# Shaping a nanobody against an iron-molybdenum cofactor biosynthesis domain

The target is a dinitrogenase iron-molybdenum cofactor biosynthesis domain-containing protein from Nautiliaceae. Its modelled binding site is mostly helical, with some loop residues, and mixes nonpolar side chains with charged ones.

Target sequence, possibly one domain of the protein: MKIAFPTNNKKTIAQHIGLSKGFLIVDTDTNEKIYLENPVMKEVQEKHIKLNGDCGEHGLGTGRVVPPMLKEAGVDAFVGREFGEGMLGNLEYVGIKTIVTDETDIDSFIKNFKI

Starting nanobody: QVQLVESGGGSVQAGGSLRLSCAASGQTFSILAMGWFRQAPGKEREGVAALNTFPDKTYYADSVKGRFTVSLDNAKNTVYLQMNSLKPEDTALYYCAALRGWGPGTSTRRPRYYWGQGTQVTVSA

Here is the predicted structure of the unmutated complex.
């Protein structure tokens, strides 16, 4: 099972799931980890875009970009602290399960999830 | 490929109006979102107004709500920004941006961002 986490440091679950620096994908069967850069944030950096909430995010199409990218990478579930309606709907449309957690540490979440 | 060409910029006094246009050409059938961004000298580029091409939803920066209106003419592949009650603070280079995503008959695996060259808007007191 491949689980994706939004992360800014590859260790903790980012609060803003669509504007994290990237996504850590963990295969729970093999413990292999893959890191994908967030193409939205790459564009933000290249164009020096101010992160100012709704219009910046929606103007870059975060909720339309991230779910298909994760599906192409073989992600089965996406773990976050909260999901906006658009992101949630687009994840479900591509067949990615969403999991809400209060955990902040990725390794701790995986350890508890396997049990 | 998608090309974006902005037009309609210029100089206007405070309280005036301008209408910006952004014509999209090329492989436009898979455009998922279009928007307007602006950049003043010495500042970061910021979102101004955006729309999803389906469903037809619009979004605005708080600083322009009630004054600016974004719209799309699907027949012309052209997005507009109607700017009313202009203020000196609206002075900036205005960019059109488009997100091209997955579409019917394409094998592209990555979304692509396209940007226009920008059109200058100058609002004098």
């Amino acid at each position: 099972m491949k689980i994706a986490f939004p992360t800014n440091n590859k260790k903790t679950i980012a609060q803003h799931i669509g504007l994290s620096k990237g996504f850590l994908i963990v295969d729970t069967d093999t413990n292999e980890k893959i890191y994908l850069e967030n193409p939205v944030m790459k564009e933000v950096q290249e164009k020096h875009i101010k992160l100012n909430g709704d219009c910046g995010e929606h103007g870059l199409g975060t909720g339309r970009v991230v779910p298909p990218m994760l599906k192409e990478a073989g992600v089965d579930a996406f773990v976050g602290r909260e999901f906006g309606e658009g992101m949630l709907g687009n994840l479900e449309y591509v067949g990615i399960k969403t999991i809400v957690t209060d955990e902040t540490d990725i390794d701790s979440f995986i350890k508890n999830f396997k049990i | 490929q998608v090309q974006l060409v902005e037009s309609g910029g210029g100089s206007v006094q405070a309280g005036g109006s301008l209408r910006l246009s952004c014509a999209a050409s090329g492989q436009t059938f898979s455009i998922l979102a279009m928007g307007w961004f602006r950049q003043a000298p010495g500042k970061e580029r910021e979102g101004v107004a955006a729309l999803n091409t389906f469903p037809d939803k619009t979004y605005y920066a708080d600083s322009v709500k009630g004054r600016f209106t974004v719209s799309l003419d699907n027949a012309k592949n052209t997005v507009y920004l109607q700017m009313n009650s202009l203020k000196p603070e609206d002075t900036a280079l205005y960019y059109c941006a488009a997100l091209r995503g997955w579409g019917p008959g394409t094998s592209t695996r990555r979304p692509r961002y396209y940007w226009g060259q920008g059109t200058q808007v100058t609002v004098s007191a």

All structures and binding outcomes here are computed, and none has been checked by experiment. Numbering runs sequentially along each chain and follows no antibody scheme. The 125-residue binder meets the target with its framework and its three variable loops, CDR1 to CDR3. Each step makes one or two swaps in the working design, the best binder so far, and is compared with it.

## 1. Trp102Pro + Tyr113Lys

What happens when two CDR3 aromatics become proline and lysine? The result is a large predicted loss, and the starting design stays. Trp102 rested against the target's Pro68, while Tyr113 lay against its Glu43 and Leu60 and hydrogen-bonded to the Leu60 backbone. The variant cannot be placed reliably on the target. Losing either ring could be responsible, as could proline's restriction of the loop.

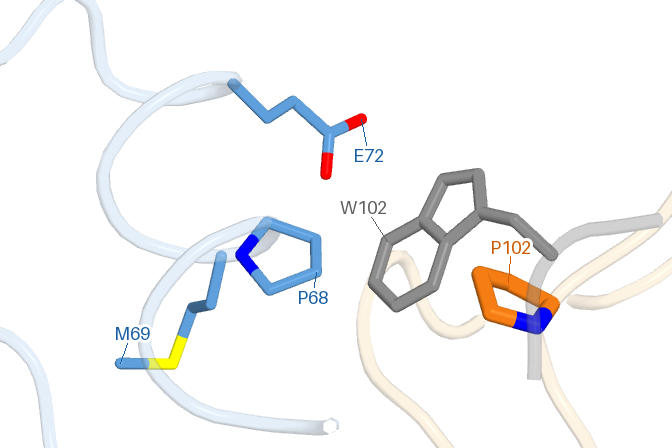
Trp102Pro laid onto the earlier pose, with the old side chain gray, the new one orange, and target residues Pro68, Met69 and Glu72 blue. The close-ups each come from a single predicted structure, whose polar contacts are dashed; the discussion ignores those that don't recur across predictions.

## 2. Leu32Trp + Leu99Pro

How does the binder fare with one leucine enlarged in CDR1 and another turned to proline in CDR3? Predicted affinity is higher, and both swaps enter the working design. Trp32 keeps leucine's contact with target Arg64, and its broad ring is a plausible partner for arginine's flat, charged end. Pro99 still touches target Val65 but gives up Gly61.

Elsewhere, binder Ala33 and the Thr53 backbone engage Arg64, and binder Gly35 forms a backbone hydrogen bond with target Gly59. Neither swap can take the credit alone.

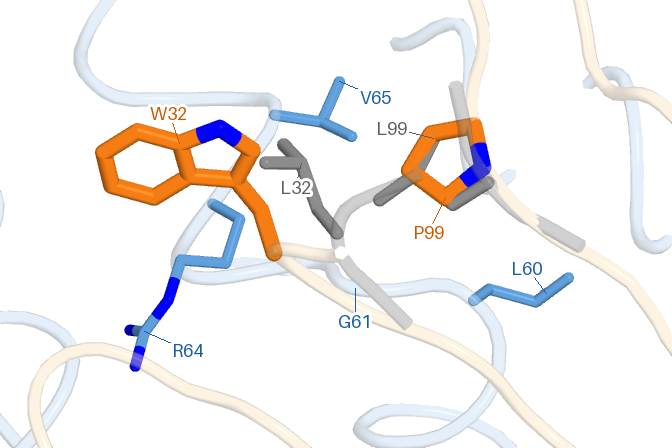
Leu32Trp + Leu99Pro beside target Leu60, Gly61, Arg64 and Val65.

## 3. Gly103Phe + Pro104Lys

What comes of larger side chains at two adjacent CDR3 positions? They are expected to hurt badly and are dropped. Neither original residue touched the target consistently, and the variant has no dependable bound model, so contacts do not explain the result. Glycine and proline often shape turns, and this pair may set the loop's path.

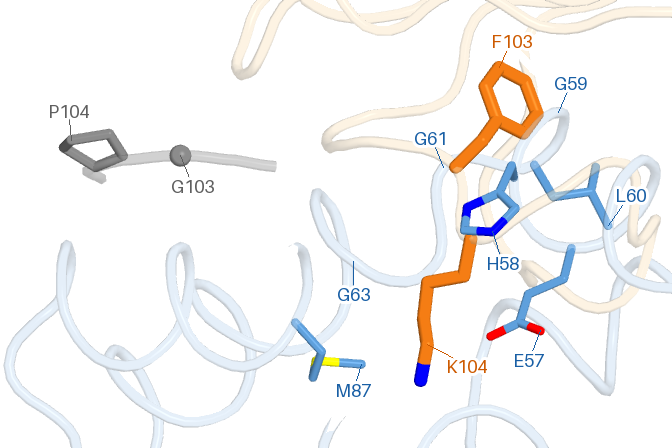
Gly103Phe + Pro104Lys laid onto the earlier pose, near target His58, Leu60 and Met87.

## 4. Trp102Ile

Does it matter if this CDR3 ring becomes a branched chain? Predicted affinity is essentially unchanged, so the working design keeps tryptophan. Trp102 has no persistent target contact at this stage. Ile102 reaches target Val65, while binder Ala33 loses touch with target Arg64, and the two changes may offset each other.

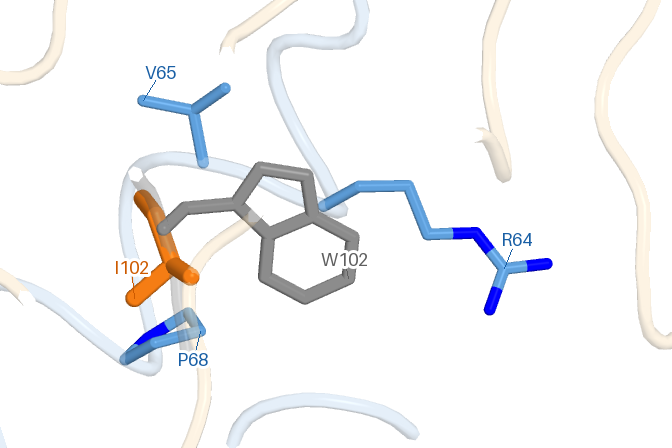
Trp102Ile beside target Arg64, Val65 and Pro68.

## 5. Tyr59Ile + Tyr113Gln

What if tyrosines in CDR2 and CDR3 are replaced together? This is predicted to destabilize the complex severely, and both tyrosines stay. Tyr59 leaned on target His58, and Tyr113 on target Glu43 and Leu60. No trustworthy arrangement emerges for the variant. Glutamine can hydrogen-bond and isoleucine is nonpolar, but neither offers tyrosine's combination of a flat ring and a hydroxyl.

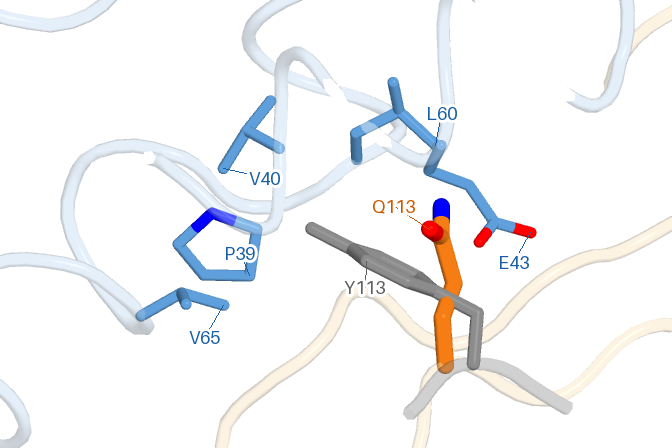
Tyr113Gln laid onto the earlier pose, near target Pro39, Glu43 and Leu60.

## 6. Phe54Trp + Tyr113Asn

How does a larger CDR2 ring combine with a small amide in CDR3? Predicted affinity is far lower, and the pair is discarded. Phe54 hydrogen-bonded to target Arg64 through its backbone, which tryptophan could in principle also do. Asparagine is probably too short to reproduce Tyr113's bond to target Leu60. With the variant's placement uncertain, however, either swap could be at fault.

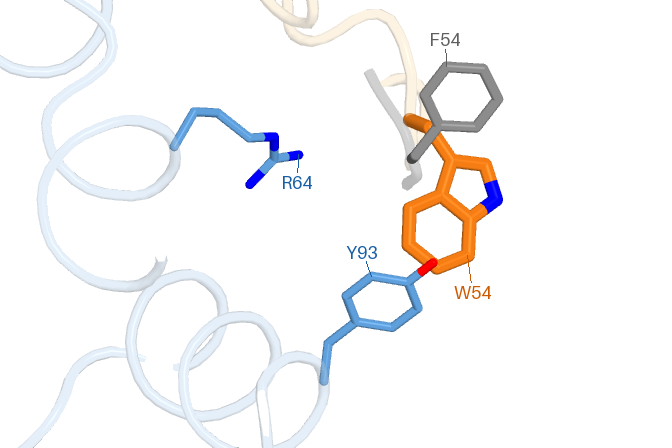
Phe54Trp laid onto the earlier pose, near target Arg64 and Tyr93.

## 7. Gly103Leu + Thr108Ile

What does making CDR3 more hydrophobic do? Here it brings a steep predicted loss, leaving the working design as it is. Gly103 had no lasting target partner, while Thr108 touched target Glu72. The new contacts cannot be modelled with confidence. Leucine may restrict a turn that needs glycine, or isoleucine may suit the charged neighbor less well than threonine does.

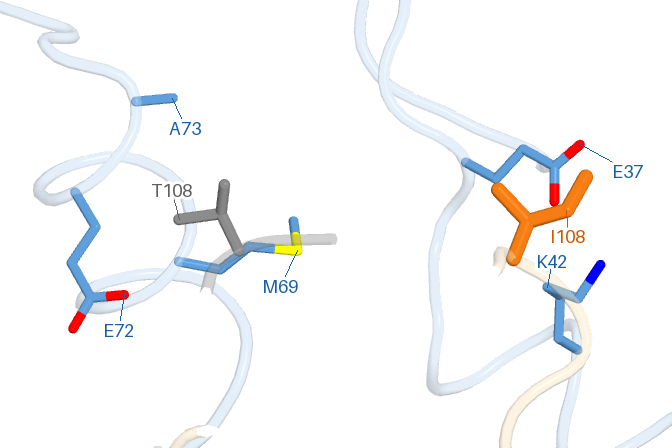
Thr108Ile laid onto the earlier pose, near target Lys42, Met69 and Glu72.

## 8. Asn52Phe + Trp102Phe

Suppose phenylalanine goes into both CDR2 and CDR3: what follows? The swaps are expected to hurt greatly and are not kept. Asn52 hydrogen-bonded to the backbone of target His58, which a phenylalanine side chain cannot do. Trp102 had no regular contact and tolerated isoleucine, so suspicion falls on position 52. That remains an inference, as the variant gives no clear binding geometry.

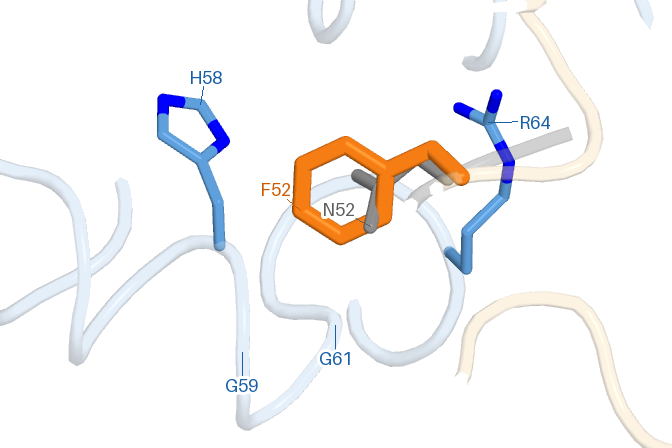
Asn52Phe laid onto the earlier pose, near target His58, Gly59 and Arg64.

## 9. Gly103Ile + Tyr113Asn

What if CDR3 gains bulk at one position and sheds it at another? Predicted affinity is much lower, and neither swap is carried forward. The variant has no credible placement. Isoleucine may strain the loop at a position without steady target contact, while asparagine removes the ring that met target Glu43 and Leu60. Neither position has been changed alone, so their effects cannot be separated.

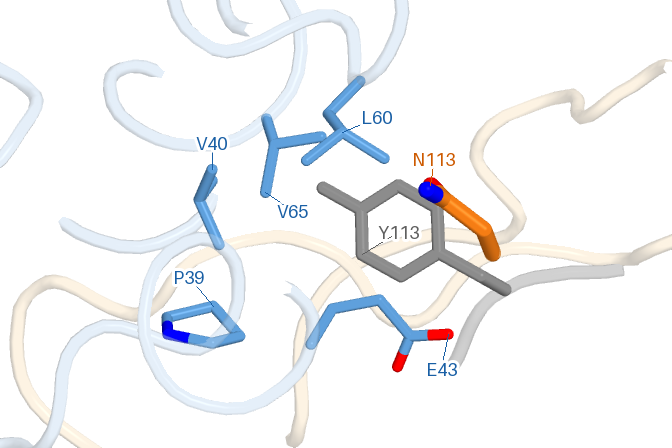
Tyr113Asn laid onto the earlier pose, near target Glu43, Leu60 and Val65.

## 10. Pro99Gln + Thr108Tyr

How do two longer, hydrogen-bonding side chains perform in CDR3? They produce a large predicted loss and are set aside. Gln99 touches target Leu60 as well as Val65, and Tyr108 adds target Pro68 and Met69 to threonine's contact with Glu72.

Meanwhile, binder Ala33 and the Pro55 backbone let go of target Arg64, and binder Gly35 loses its bond to target Gly59. Reaching more residues locally need not improve the whole interface. Placing a polar amide among nonpolar side chains may be one cost.

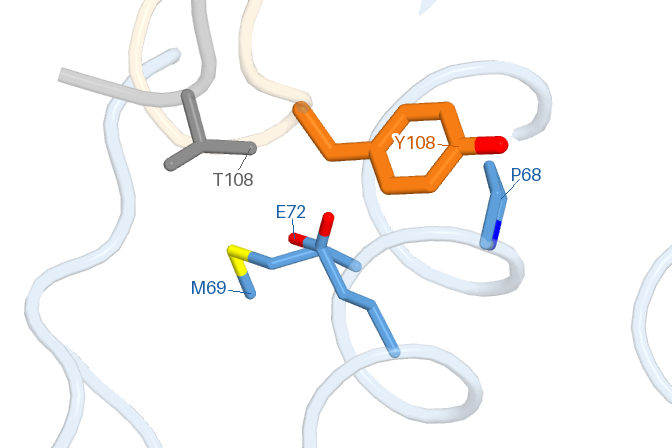
Thr108Tyr near target Pro68, Met69 and Glu72, with the old binder laid onto the new pose.

## 11. Pro99Val

And if the same CDR3 proline becomes valine, with no other swap? This is predicted to stabilize the complex strongly, and Val99 joins the working design. Its contact moves from target Val65 to Leu60. Binder Trp32 now extends over target Val65 and Pro68, and binder Phe54 meets target Tyr93.

The Ala33, Gly35 and Pro55 contacts lost in step 10 disappear here too, so their absence alone is unlikely to explain that result. Valine may fit Leu60 closely while freeing the backbone, letting the aromatic residues settle against the target.

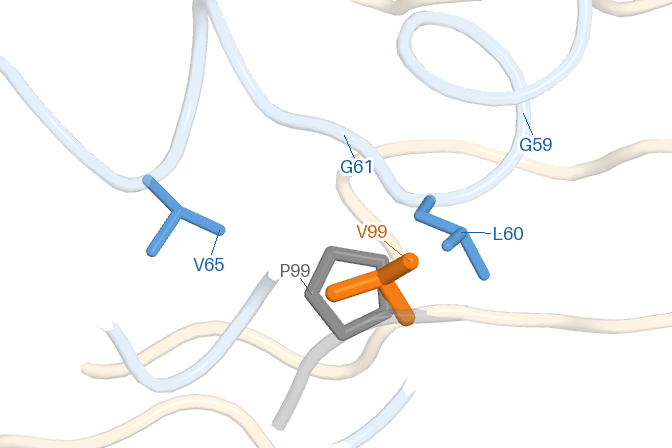
Pro99Val beside target Gly59, Leu60, Gly61 and Val65.

## 12. Val99Ile

What difference does one more carbon make at this CDR3 position? Predicted affinity falls sharply, so valine stays. The binder shifts on the target, Ile99 finds no consistent replacement for valine's contact with target Leu60, and binder Phe54 parts from target Tyr93. Both side chains are nonpolar and branch near the backbone, which suggests that size and precise fit make the difference.

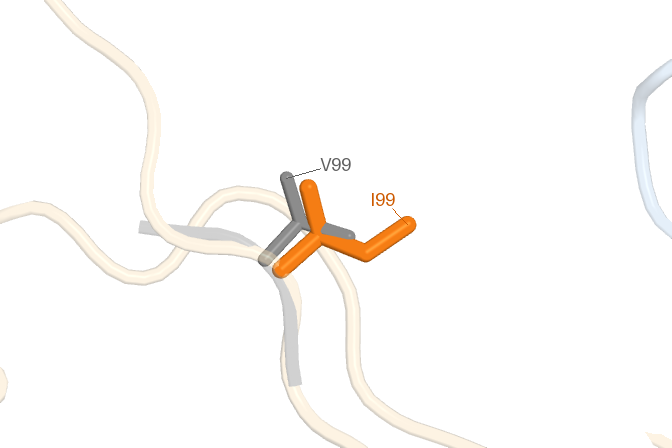
Val99Ile with the old binder laid onto the new pose, and no target residue close enough to draw.

## 13. Gly35His

What happens when a CDR1 glycine acquires a ring? The swap is expected to hurt considerably and is rejected. Gly35 only grazed target Gly59, whereas His35 presses against target Leu60, and binder Trp102 gains contact with target Glu72.

However, binder Phe37 leaves target Gly56, binder Ala50 leaves target His58, and binder Arg45 loses its backbone bond to target His48. Histidine may act as a wedge where glycine allowed a close approach.

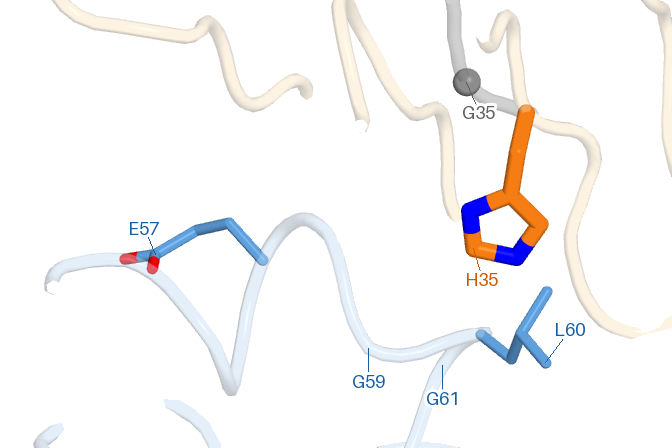
Gly35His beside target Glu57, Gly59, Leu60 and Gly61.

## 14. Lys57Tyr + Val99Thr

How does removing a CDR2 charge combine with adding a CDR3 hydroxyl? It gives a major predicted loss, and the working design stands. Lys57 formed a salt bridge with target Glu85, which neutral tyrosine cannot replace. Threonine resembles valine in shape but would bring a polar group toward target Leu60. Either could matter, and the modelled complex is too uncertain to tell which.

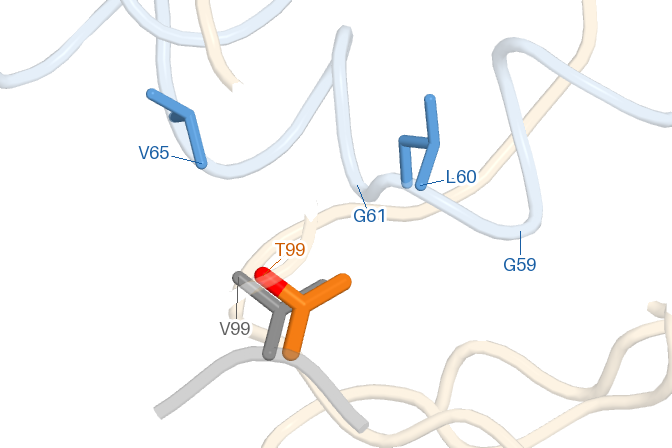
Val99Thr laid onto the earlier pose, near target Gly59, Leu60 and Val65.

## 15. Trp32Tyr

How does tyrosine compare with tryptophan in CDR1? Predicted affinity is lower, so tryptophan is retained. Tyr32 still touches target Arg64 and Val65 and adds a hydrogen bond from its backbone to Arg64, but it misses Pro68. Binder Trp102 picks up target Glu72, while binder Phe54 loses target Tyr93. Tryptophan's wider ring system seems to span this patch better.

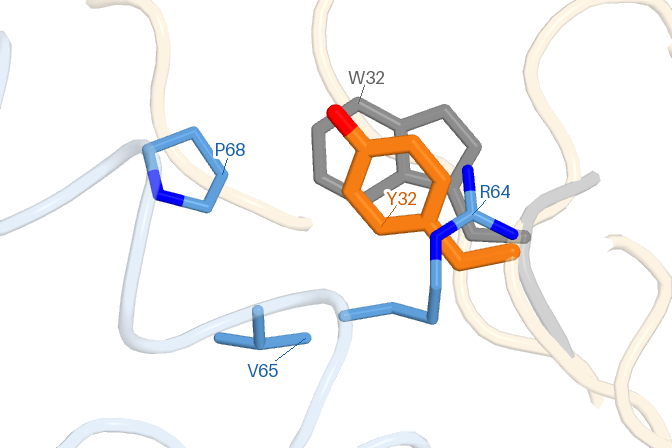
Trp32Tyr beside target Arg64, Val65 and Pro68.

## 16. Pro111Arg

What if a proline late in CDR3 becomes arginine? The swap is predicted to destabilize the complex greatly and is not adopted. Pro111 nestled against target Pro39 and Val65, whereas the variant cannot be positioned with any assurance. A long, charged chain probably suits those nonpolar partners poorly, and the loop may also miss proline's rigidity.

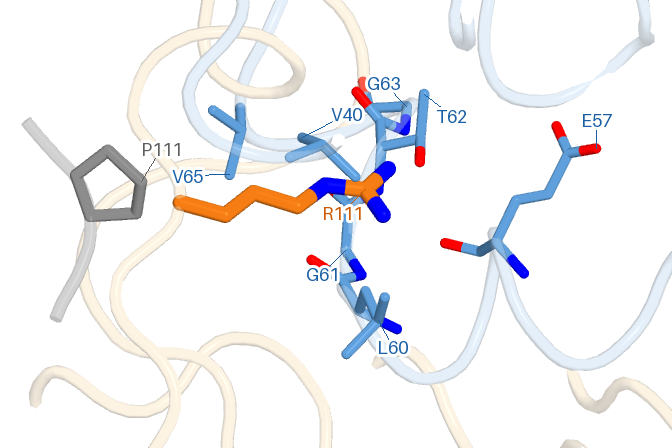
Pro111Arg laid onto the earlier pose, near target Val40, Leu60 and Val65.

## The resulting design

The best design overall comes from step 11 and differs from the start by Leu32Trp + Leu99Val. Its predicted affinity is far higher than the starting nanobody's, and its interface is modelled with confidence.

Final sequence: QVQLVESGGGSVQAGGSLRLSCAASGQTFSIWAMGWFRQAPGKEREGVAALNTFPDKTYYADSVKGRFTVSLDNAKNTVYLQMNSLKPEDTALYYCAAVRGWGPGTSTRRPRYYWGQGTQVTVSA

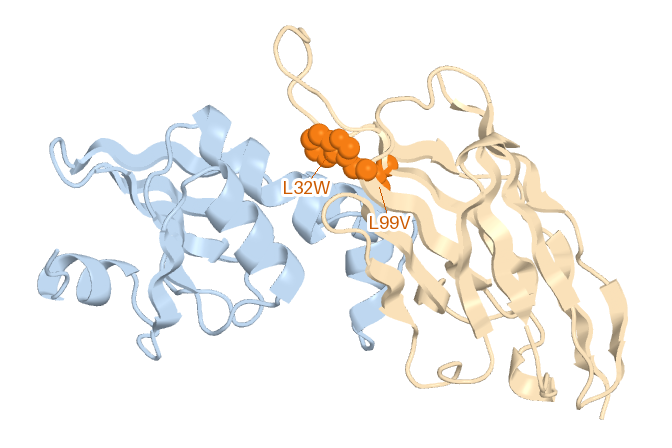
The whole final complex, with the target pale blue, the binder pale orange and the side chains changed by Leu32Trp + Leu99Val as orange spheres.

## What this target wants from a binder

The predictions favor closely fitted nonpolar contact around target Leu60, Val65 and Pro68. Single swaps give the clearest guidance for the binder: compact valine at 99, broad tryptophan at 32, proline at 111 and glycine at 35. Position 102 seems more permissive, having accepted isoleucine in an earlier working design.

Paired swaps suggest, less firmly, keeping the binder's Tyr113 and Tyr59 rings, polar Asn52 and Thr108, positive Lys57 opposite target Glu85, and the Gly103 and Pro104 pair. The modelled interface also uses positions that were never swapped. Binder Phe37 and Trp115 cover target Ile49 and Leu60, binder Arg45 pairs its backbone with target His48 and Lys50, and binder Arg109 forms a salt bridge with target Glu72.

The predictions argue against extra bulk at binder positions 35 and 99, a smaller ring at 32 and arginine at 111. They favor side chains that fit their own place while letting the neighboring residues stay against the target.